# Changing a nanobody against a Micromonosporaceae serine/threonine protein kinase

The binder covered a patch of β-strands and adjoining loops, where aromatic and aliphatic side chains lay among arginines and small polar residues. This surface belonged to a serine/threonine protein kinase from Micromonosporaceae, possibly represented by just one domain. The binder was a nanobody of 116 residues.

Target sequence: MLSRKALTRIGATAVAVGAALTLTPGQAQAAYTPQGVCGSDYYVQRSHGLSGARVYLLYNGSYNCVVAIKTSSVGTPTRITAGLQVEGQGWALDTGLYRYYAGPVKARAAGKCVRFFGYHGGENYTSPWGNCG

Starting binder: QVQLQESGGGLVQPGGSLRLSCAASGDISKLGFMGWYRQSPGKQRELVATIINDMPASHVYSVKGRFTISRENAKNAWYLQMNSLKPEDTGVYYCHAWTFNEPASWGQGTQVTVSS

The two are predicted to dock like this:
């Protein structure tokens, strides 16, 4: 993932000189929002701040999704990690030198508890087990 | 919290080599991340090399082929072998680690100076 956007599109009116550019908050939010990364049918359940990022756990009724979204060094590659663990299983991780976010990391828990993990800027967080259902 | 101590820094001429060591308290087999960062004068701390969970070692592009991270579980330690050192490698080198159950930890740093 590279670009942060720009797009335009800009032109809303045919005969008007400045066709109205709609830089909608939704498009920007989708690029940097938990629902934009995990899917519009997901809802944030828990989240936690990190140094220069925030990690989110979302759920859509069937799947859990974890995303860690940067709030500093945005557009510059830094190490960022999103992780999801289903009770009785190992960690599923997405980690790399990313410009904007890590994830989505998705799993179906089938009635088992989950916990989530984030890392950025030298700070990590592992949630308590929860969201059992 | 894992306690970390670096050693092996020093002054070296361009083209030289150094081996950094990070000694950790406790069982490093429980670490999810073992790594090295450096902070050059006037710059932010940046990642150099990592071992994450059981994944293969990873190095940033600027040191690839010159630096090698490795670990030695029996001694609760990991290392950074630095070859073909350049003046731009000068900085304070920090080891860094986290577990899935404990906060991330930093060593106190060891100075590496590459100059003629």
């Amino acid at each position: 993932m590279l670009s942060r956007k720009a797009l335009t599109r800009i032109g809303a009116t045919a005969v008007a000189v400045g066709a109205a550019l709609t830089l909608t908050p939704g498009q920007a939010q989708a690029a940097y929002t938990p629902q934009g990364v995990c899917g519009s049918d997901y809802y944030v359940q828990r989240s936690h701040g990190l140094s220069g990022a925030r990690v989110y756990l979302l759920y859509n009724g069937s799947y859990n999704c974890v995303v860690a979204i940067k709030t500093s060094s945005v557009g510059t590659p830094t190490r960022i990690t999103a992780g999801l663990q289903v009770e009785g299983q190992g960690w599923a991780l997405d980690t790399g030198l990313y410009r904007y976010y890590a994830g989505p990391v998705k799993a179906r828990a089938a009635g088992k508890c989950v916990r989530f993990f984030g890392y950025h800027g030298g700070e990590n967080y592992t949630s308590p087990w929860g969201n059992c259902g | 919290q894992v306690q970390l101590q670096e050693s092996g820094g020093g002054l070296v001429q361009p083209g030289g080599s150094l081996r950094l060591s990070c000694a950790a308290s406790g069982d490093i087999s429980k670490l999810g991340f073992m790594g090295w960062y450096r902070q050059s004068p006037g710059k932010q701390r940046e990642l150099v090399a990592t071992i994450i969970n059981d994944m293969p070692a990873s190095h940033v592009y600027s040191v690839k082929g010159r630096f090698t991270i490795s670990r030695e579980n029996a001694k609760n330690a990991w290392y950074l072998q630095m070859n073909s050192l350049k003046p731009e490698d000068t900085g304070v080198y920090y080891c860094h680690a986290w577990t899935f159950n404990e906060p991330a930890s930093w060593g106190q740093g060891t100075q590496v100076t590459v100059s003629s």

All structures and shifts in binding were computed, and none was measured. Numbering runs sequentially along each chain, not by an antibody scheme.

At the start, the binder's CDR3 loop supplied most of the interface, lying against target W91, L93, F117 and Y119 and making backbone hydrogen bonds with target N124 and T126. CDR2 reached target R79 and T95, and framework residues added further contacts. Each step was compared with the baseline, the best design up to that point.

## Step 1: T99N, F100W, N101T

The call for T99N, F100W and N101T was that predicted binding went down. In the baseline's CDR3, T99 made a backbone hydrogen bond with target N124, F100 lay against target W91, L93 and F117, and N101 hydrogen-bonded to target R115. The variant could not be placed reliably, so its contacts offered no explanation. The starting design remained the baseline.

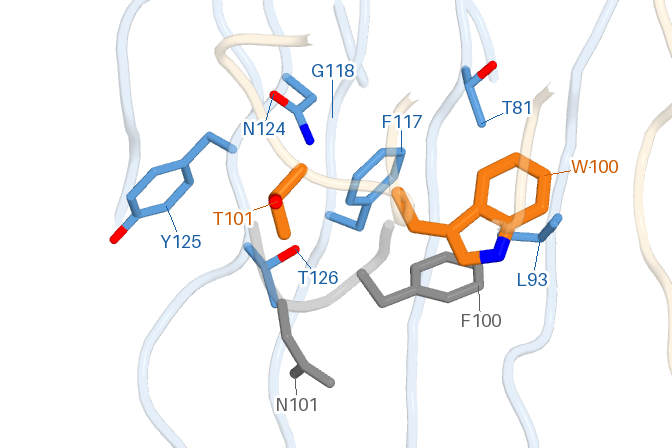
F100W and N101T overlaid on the baseline pose, with old side chains in gray, new ones in orange, and target residues including L93, F117 and T126 in blue. Throughout, dashed lines are the polar contacts of just the one model drawn; the discussion ignores those that don't recur across predictions.

## Step 2: D54W, W98Y, T99G

Within the binder, D54W, W98Y and T99G greatly increased predicted affinity for the target. In CDR2, D54 had made no lasting contact, whereas W54 rested against target L93. In CDR3, Y98 kept the tryptophan's contacts with target F117, Y119 and N124, and G99 kept the backbone bond to target N124. Binder I52 drew away from target T95.

Covering a leucine with a large hydrophobic ring plausibly helped, but no change was tested alone. All three entered the baseline.

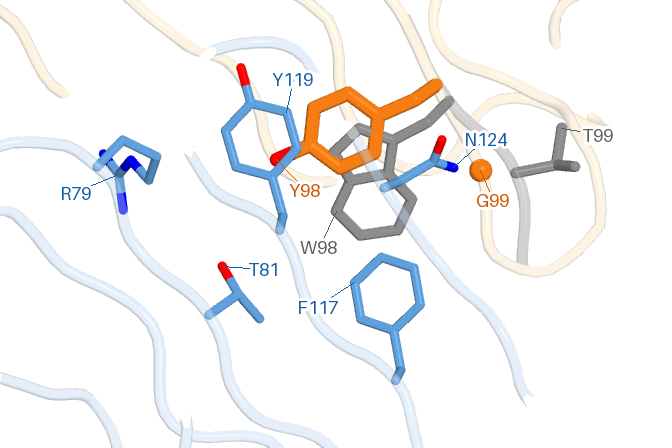
W98Y and T99G beside target R79, F117, Y119 and N124.

## Step 3: G32N, P56S, N101D

The model's output for G32N, P56S and N101D was improved binding. Binder positions 32 in CDR1 and 56 in CDR2 had no steady contact before or after. Binder N101 by now only grazed target R115, while D101 formed a salt bridge with it. Binder W54 also gained contact with target W91 and A92, and a hydrogen bond to the W91 backbone.

Either the charge pairing or the better seated tryptophan could have contributed. All three changes were carried forward.

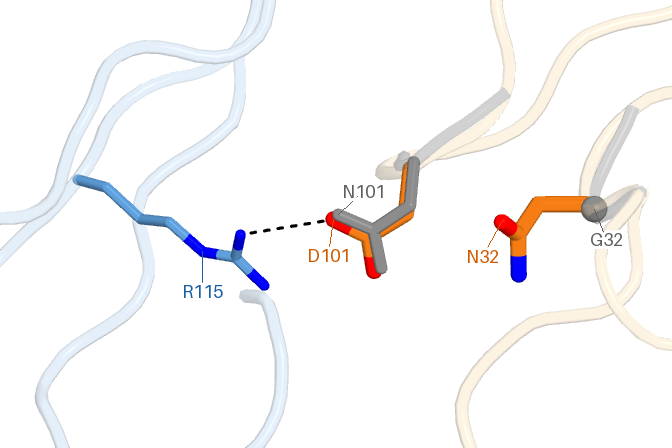
N101D and G32N, shown with target R115.

## Step 4: F100H

According to the prediction, F100H made the binder far worse at holding the target. The CDR3 phenylalanine had sat among target W91, L93 and F117, and the histidine variant had no dependable pose. A smaller, more polar ring probably suited these hydrophobic neighbours poorly. The baseline kept F100.

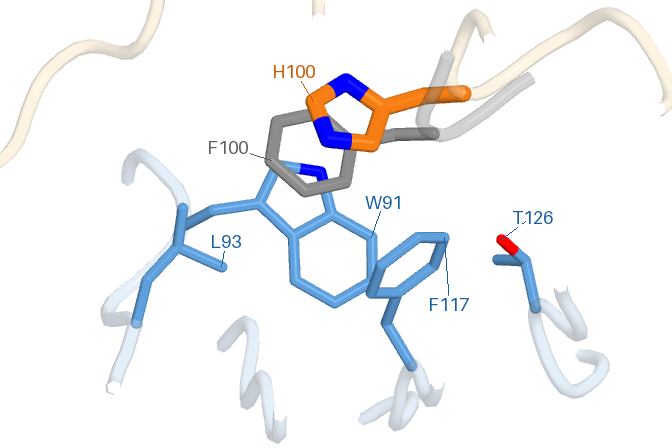
F100H overlaid on the baseline pose, with target W91, L93, F117 and T126.

## Step 5: Y98S, G99E, F100Y

For Y98S, G99E and F100Y, the computed call was that binding fell sharply. These CDR3 changes removed the ring lying against target F117 and Y119, added a charge where the backbone bonded to target N124, and put a hydroxyl on the ring facing target W91 and L93. No trustworthy pose emerged, and the effects could not be separated. The baseline stood.

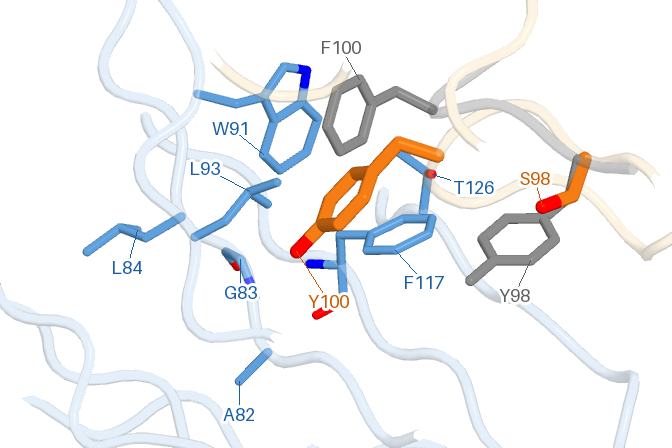
F100Y and Y98S superimposed on the baseline pose, near target W91, L93, F117 and T126.

## Step 6: F100V

The F100V change decreased the binder's modelled affinity for the target. Valine retained contact with target W91 and F117 and the backbone bond to target T126, but no longer reached target L93. Binder W54 lost its bond to target W91 and its contact with A92, and binder Y37 lost its bond to target Y119, although binder F33 met target R79. Valine seemed suitably hydrophobic but too short, and was not kept.

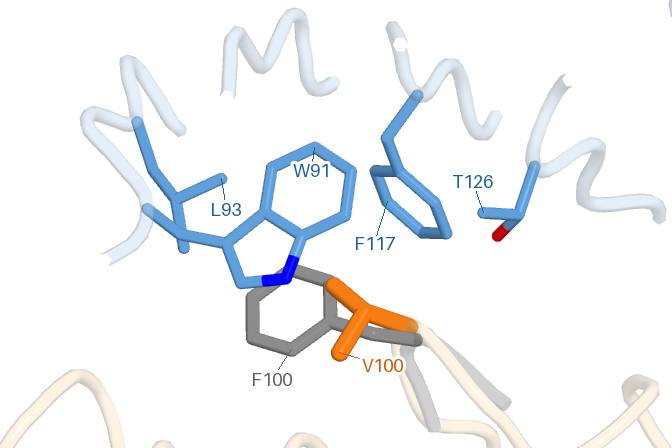
F100V among target W91, L93, F117 and T126.

## Step 7: T50Q, Y98V, P103Y

Model output for T50Q, Y98V and P103Y showed severely impaired binding. T50 in CDR2 had only brushed target R79, as had P103 in CDR3 with target N124, whereas binder Y98 lay against target F117, Y119 and N124. Losing that ring was a plausible cause, but the variant's placement was uncertain and the two larger side chains might also have interfered. Nothing was carried forward.

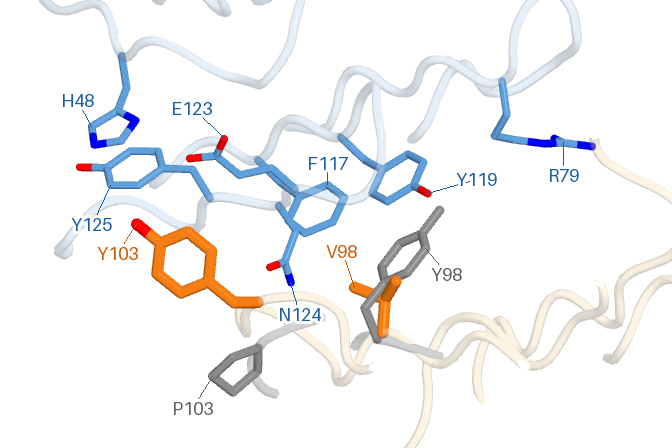
Y98V and P103Y laid over the baseline pose, with target R79, F117, Y119 and N124.

## Step 8: H96L, Y98G, F100Y

H96L, Y98G and F100Y were predicted to leave the binder much less able to hold the target. In CDR3, H96 had hydrogen-bonded to target Y119 and touched target G122. A leucine side chain could not make that bond, glycine removed the nearby ring at 98, and tyrosine made position 100 more polar. Without a reliable pose, no single cause could be assigned. The baseline was unchanged.

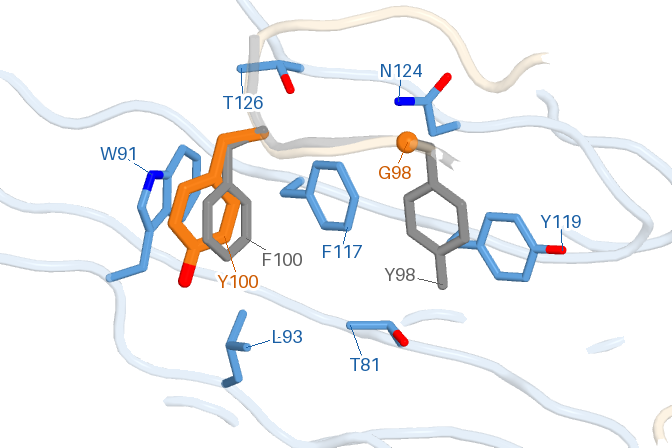
F100Y and Y98G on the baseline pose, with target W91, L93, F117 and Y119.

## Step 9: Y98H

The call on Y98H was a drop in predicted binding. Histidine preserved this CDR3 position's contacts with target F117, Y119 and N124 and added a hydrogen bond to target R79, so the contacts alone did not explain the loss. Perhaps the smaller, more polar ring covered the target's aromatic side chains less well. Y98 stayed.

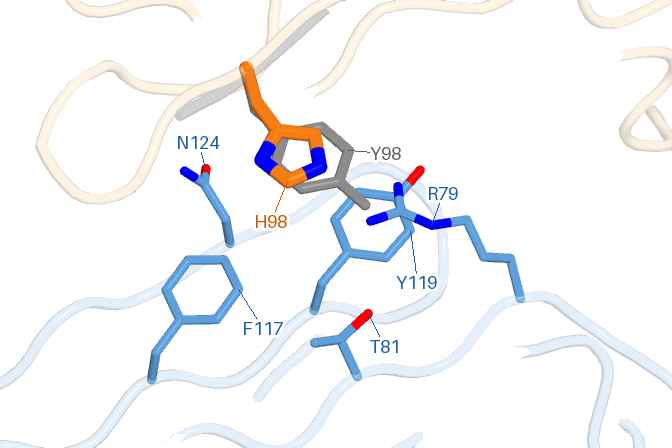
Y98H beside target R79, F117, Y119 and N124.

## Step 10: Y98N, F100Y, D101A

Together, Y98N, F100Y and D101A greatly decreased the binder's expected affinity. They altered both CDR3 rings that had met target F117 and removed the carboxylate paired with target R115. Any of these could have mattered, and the model gave no convincing arrangement of the complex. The variant was set aside.

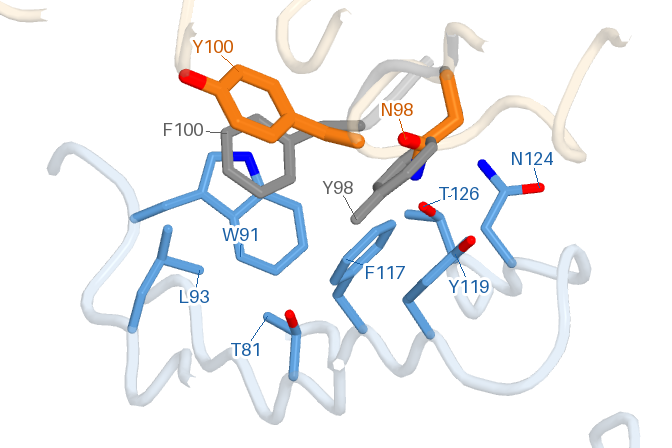
F100Y and Y98N overlaid on the baseline pose, with target W91, L93, F117 and Y119.

## Step 11: F33T, M55D, Y98W

For F33T, M55D and Y98W, the model returned strongly impaired binding. F33 in CDR1 had leaned on target F117 and M55 in CDR2 had skimmed target W91, but neither replacement held a contact. Binder W98 met target F117 and Y119 but not N124. Binder W54 traded its hold on target W91 and A92 for contact with T95, and binder A104 picked up target E123.

Reduced cover of target F117 and W91 may have outweighed the new contacts. None of the changes was retained.

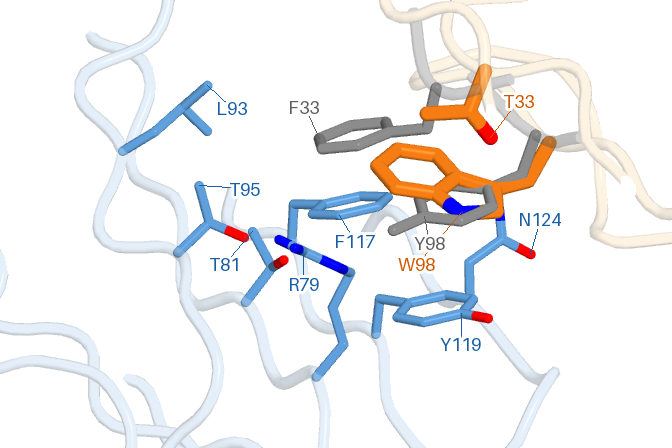
Y98W and F33T with target R79, F117, Y119 and N124.

## Step 12: G99S, D101Y, A104L

According to the prediction, G99S, D101Y and A104L made the binder's hold much weaker. In CDR3, G99 and A104 had made backbone hydrogen bonds with target N124, and D101 had paired with target R115. Tyrosine removed the charge, and larger side chains might have disturbed the backbone pairing, but the pose was too uncertain to tell. The baseline stood.

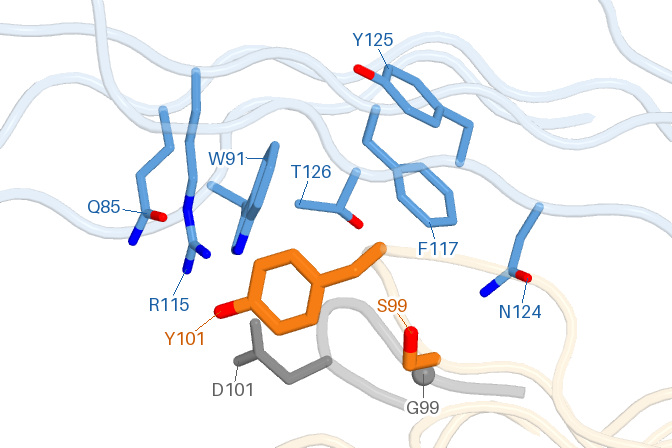
D101Y and G99S superimposed on the baseline pose, near target R115, F117, N124 and T126.

## Step 13: F100Y

For F100Y alone, the call was a steep fall in predicted binding. Tyrosine kept the phenylalanine's contacts with target W91, L93, F117 and T126. However, binder W54 lost its hydrogen bond to target W91 and its packing against W91 and A92, while binder F33 gained target R79.

The added hydroxyl seemed to fit this hydrophobic site badly, perhaps unsettling W54. It may therefore have contributed to the losses in steps 5, 8 and 10. F100 was retained.

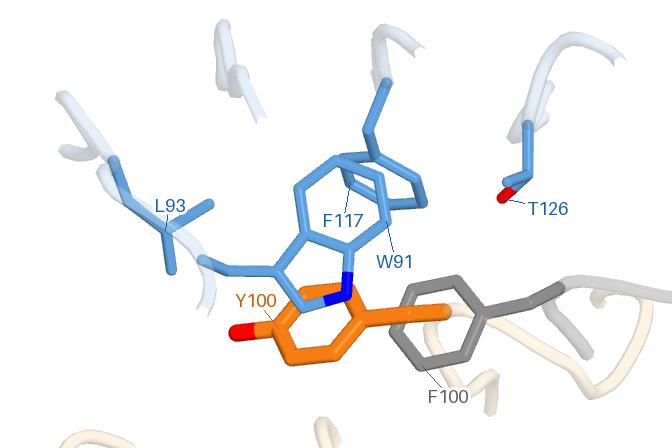
F100Y among target W91, L93, F117 and T126.

## Step 14: I52V

Within the binder, the I52V change increased predicted affinity for the target. The CDR2 isoleucine had made only glancing contact with target R79 and T95, and valine kept just the light touch on R79. No new contact accounted for the gain, though a smaller side chain might have let the loop settle more easily. V52 joined the baseline.

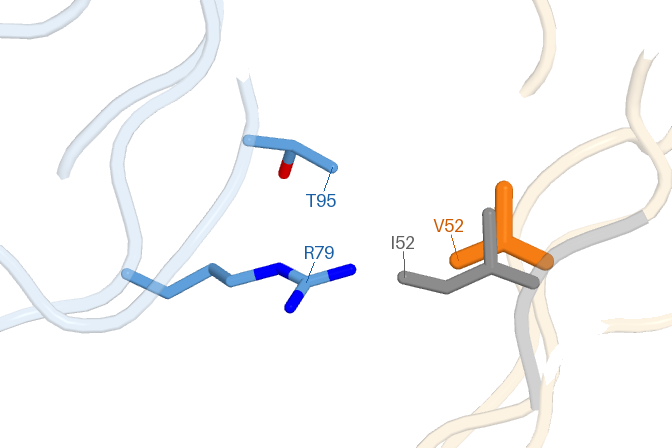
I52V beside target R79 and T95.

## Step 15: W54V, Y98L, A104N

Model output for W54V, Y98L and A104N was greatly impaired binding. In CDR2, V54 still touched target L93 but lacked the tryptophan's contacts with target W91 and A92, including the hydrogen bond. In CDR3, L98 kept the tyrosine's partners, while N104 lost the backbone bond to target N124 and only skirted it and G122. Binder L47 left target L97, binder H96 lost its bond to target Y119 and its contact with G122, and binder F33 gained target R79.

The interface appeared to loosen in several places, with no single change identifiable as the cause. All three were dropped.

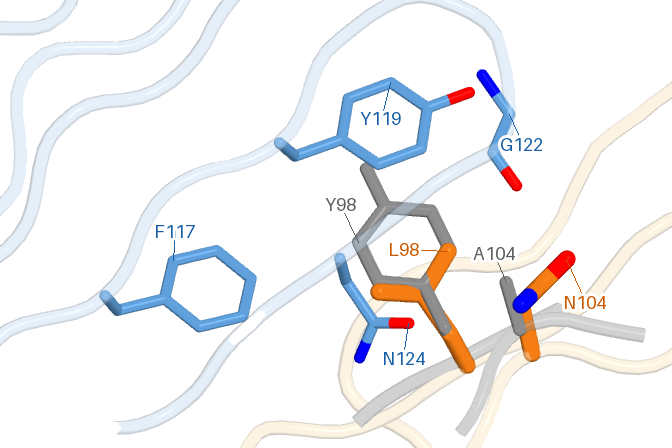
Y98L and A104N with target F117, Y119, G122 and N124.

## Step 16: G99I, F100I, D101K

By the prediction, G99I, F100I and D101K left the binder far worse at holding the target. Branched side chains replaced the CDR3 glycine beside target N124 and the ring among target W91, L93 and F117. Lysine put a positive charge where aspartate had paired with target R115. Poor fit and repulsion were both plausible, but no credible pose was available to check them. The baseline was unchanged.

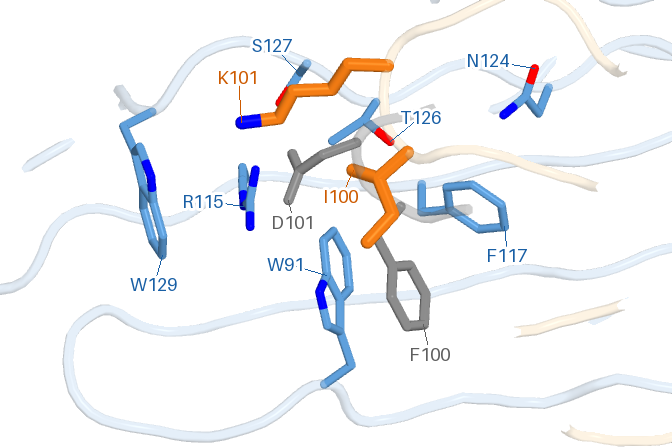
F100I and D101K laid over the baseline pose, with target W91, R115, F117 and T126.

## Step 17: Y98H

The call for Y98H, now on the baseline carrying V52, was that predicted binding went down. Like tyrosine, histidine met target F117, Y119 and N124, and it also touched and hydrogen-bonded to target R79. That arginine gained contact with binder F33 and a hydrogen bond with binder Y37. As in step 9, the additions apparently did not make up for the tyrosine, which stayed.

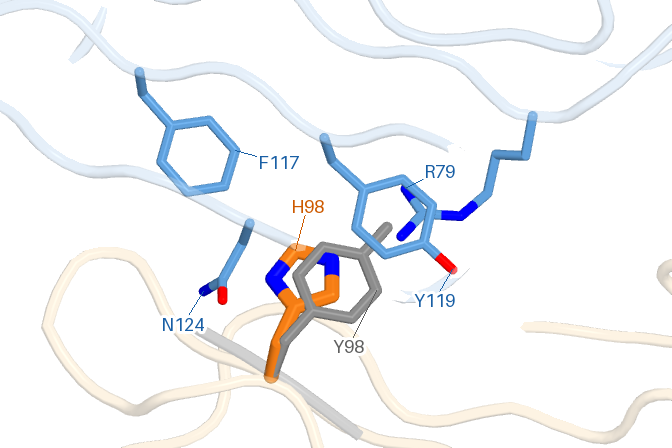
Y98H with the baseline binder laid onto the new pose, near target R79, F117, Y119 and N124.

## The resulting design

The best design came from step 14 and carried G32N, I52V, D54W, P56S, W98Y, T99G and N101D. Its predicted binding was far better than that of the starting binder, and its interface was modelled with confidence.

Final binder: QVQLQESGGGLVQPGGSLRLSCAASGDISKLNFMGWYRQSPGKQRELVATIVNWMSASHVYSVKGRFTISRENAKNAWYLQMNSLKPEDTGVYYCHAYGFDEPASWGQGTQVTVSS

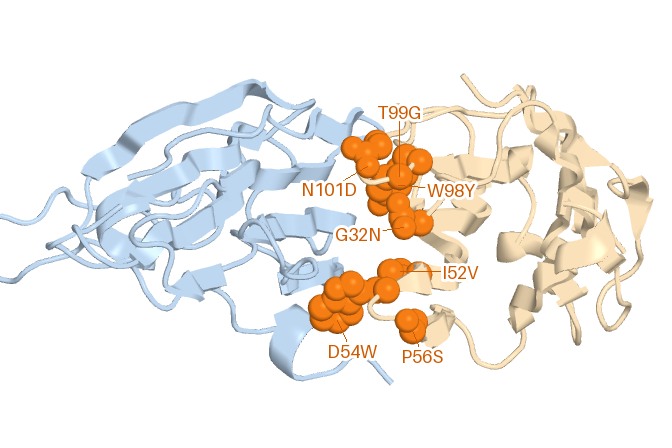
The whole final complex, with the target in pale blue, the binder in pale orange, and side chains that differ from the start as orange spheres.

## What this target wanted from a binder

The predictions favored aromatic cover of the target's hydrophobic patch. The clearest preferences, supported by single changes, were phenylalanine at binder position 100, against target W91, L93 and F117, and tyrosine over histidine at binder 98, against target F117, Y119 and N124. Valine was also preferred to isoleucine at binder 52, for reasons the contacts left open.

Grouped changes supported, less directly, a binder with tryptophan at 54 across target W91, A92 and L93, glycine at 99 beside target N124, and aspartate at 101 opposite target R115. The best model also held backbone hydrogen bonds from CDR3 to target N124 and T126, and hydrogen bonds from binder Y37 and H96 to target Y119. Around these, binder F33 met target F117, binder L47 and Y61 met target L97, and binder W106 met target G122.

The predictions argued against shrinking the side chain at binder 100 or making it more polar, even by a hydroxyl. Every combination that removed the ring at binder 98 or the negative charge at 101 also fared far worse. Extra contacts with target R79 did not rescue variants that altered the favored rings, so the predictions favored preserving that aromatic fit over adding hydrogen bonds beside it.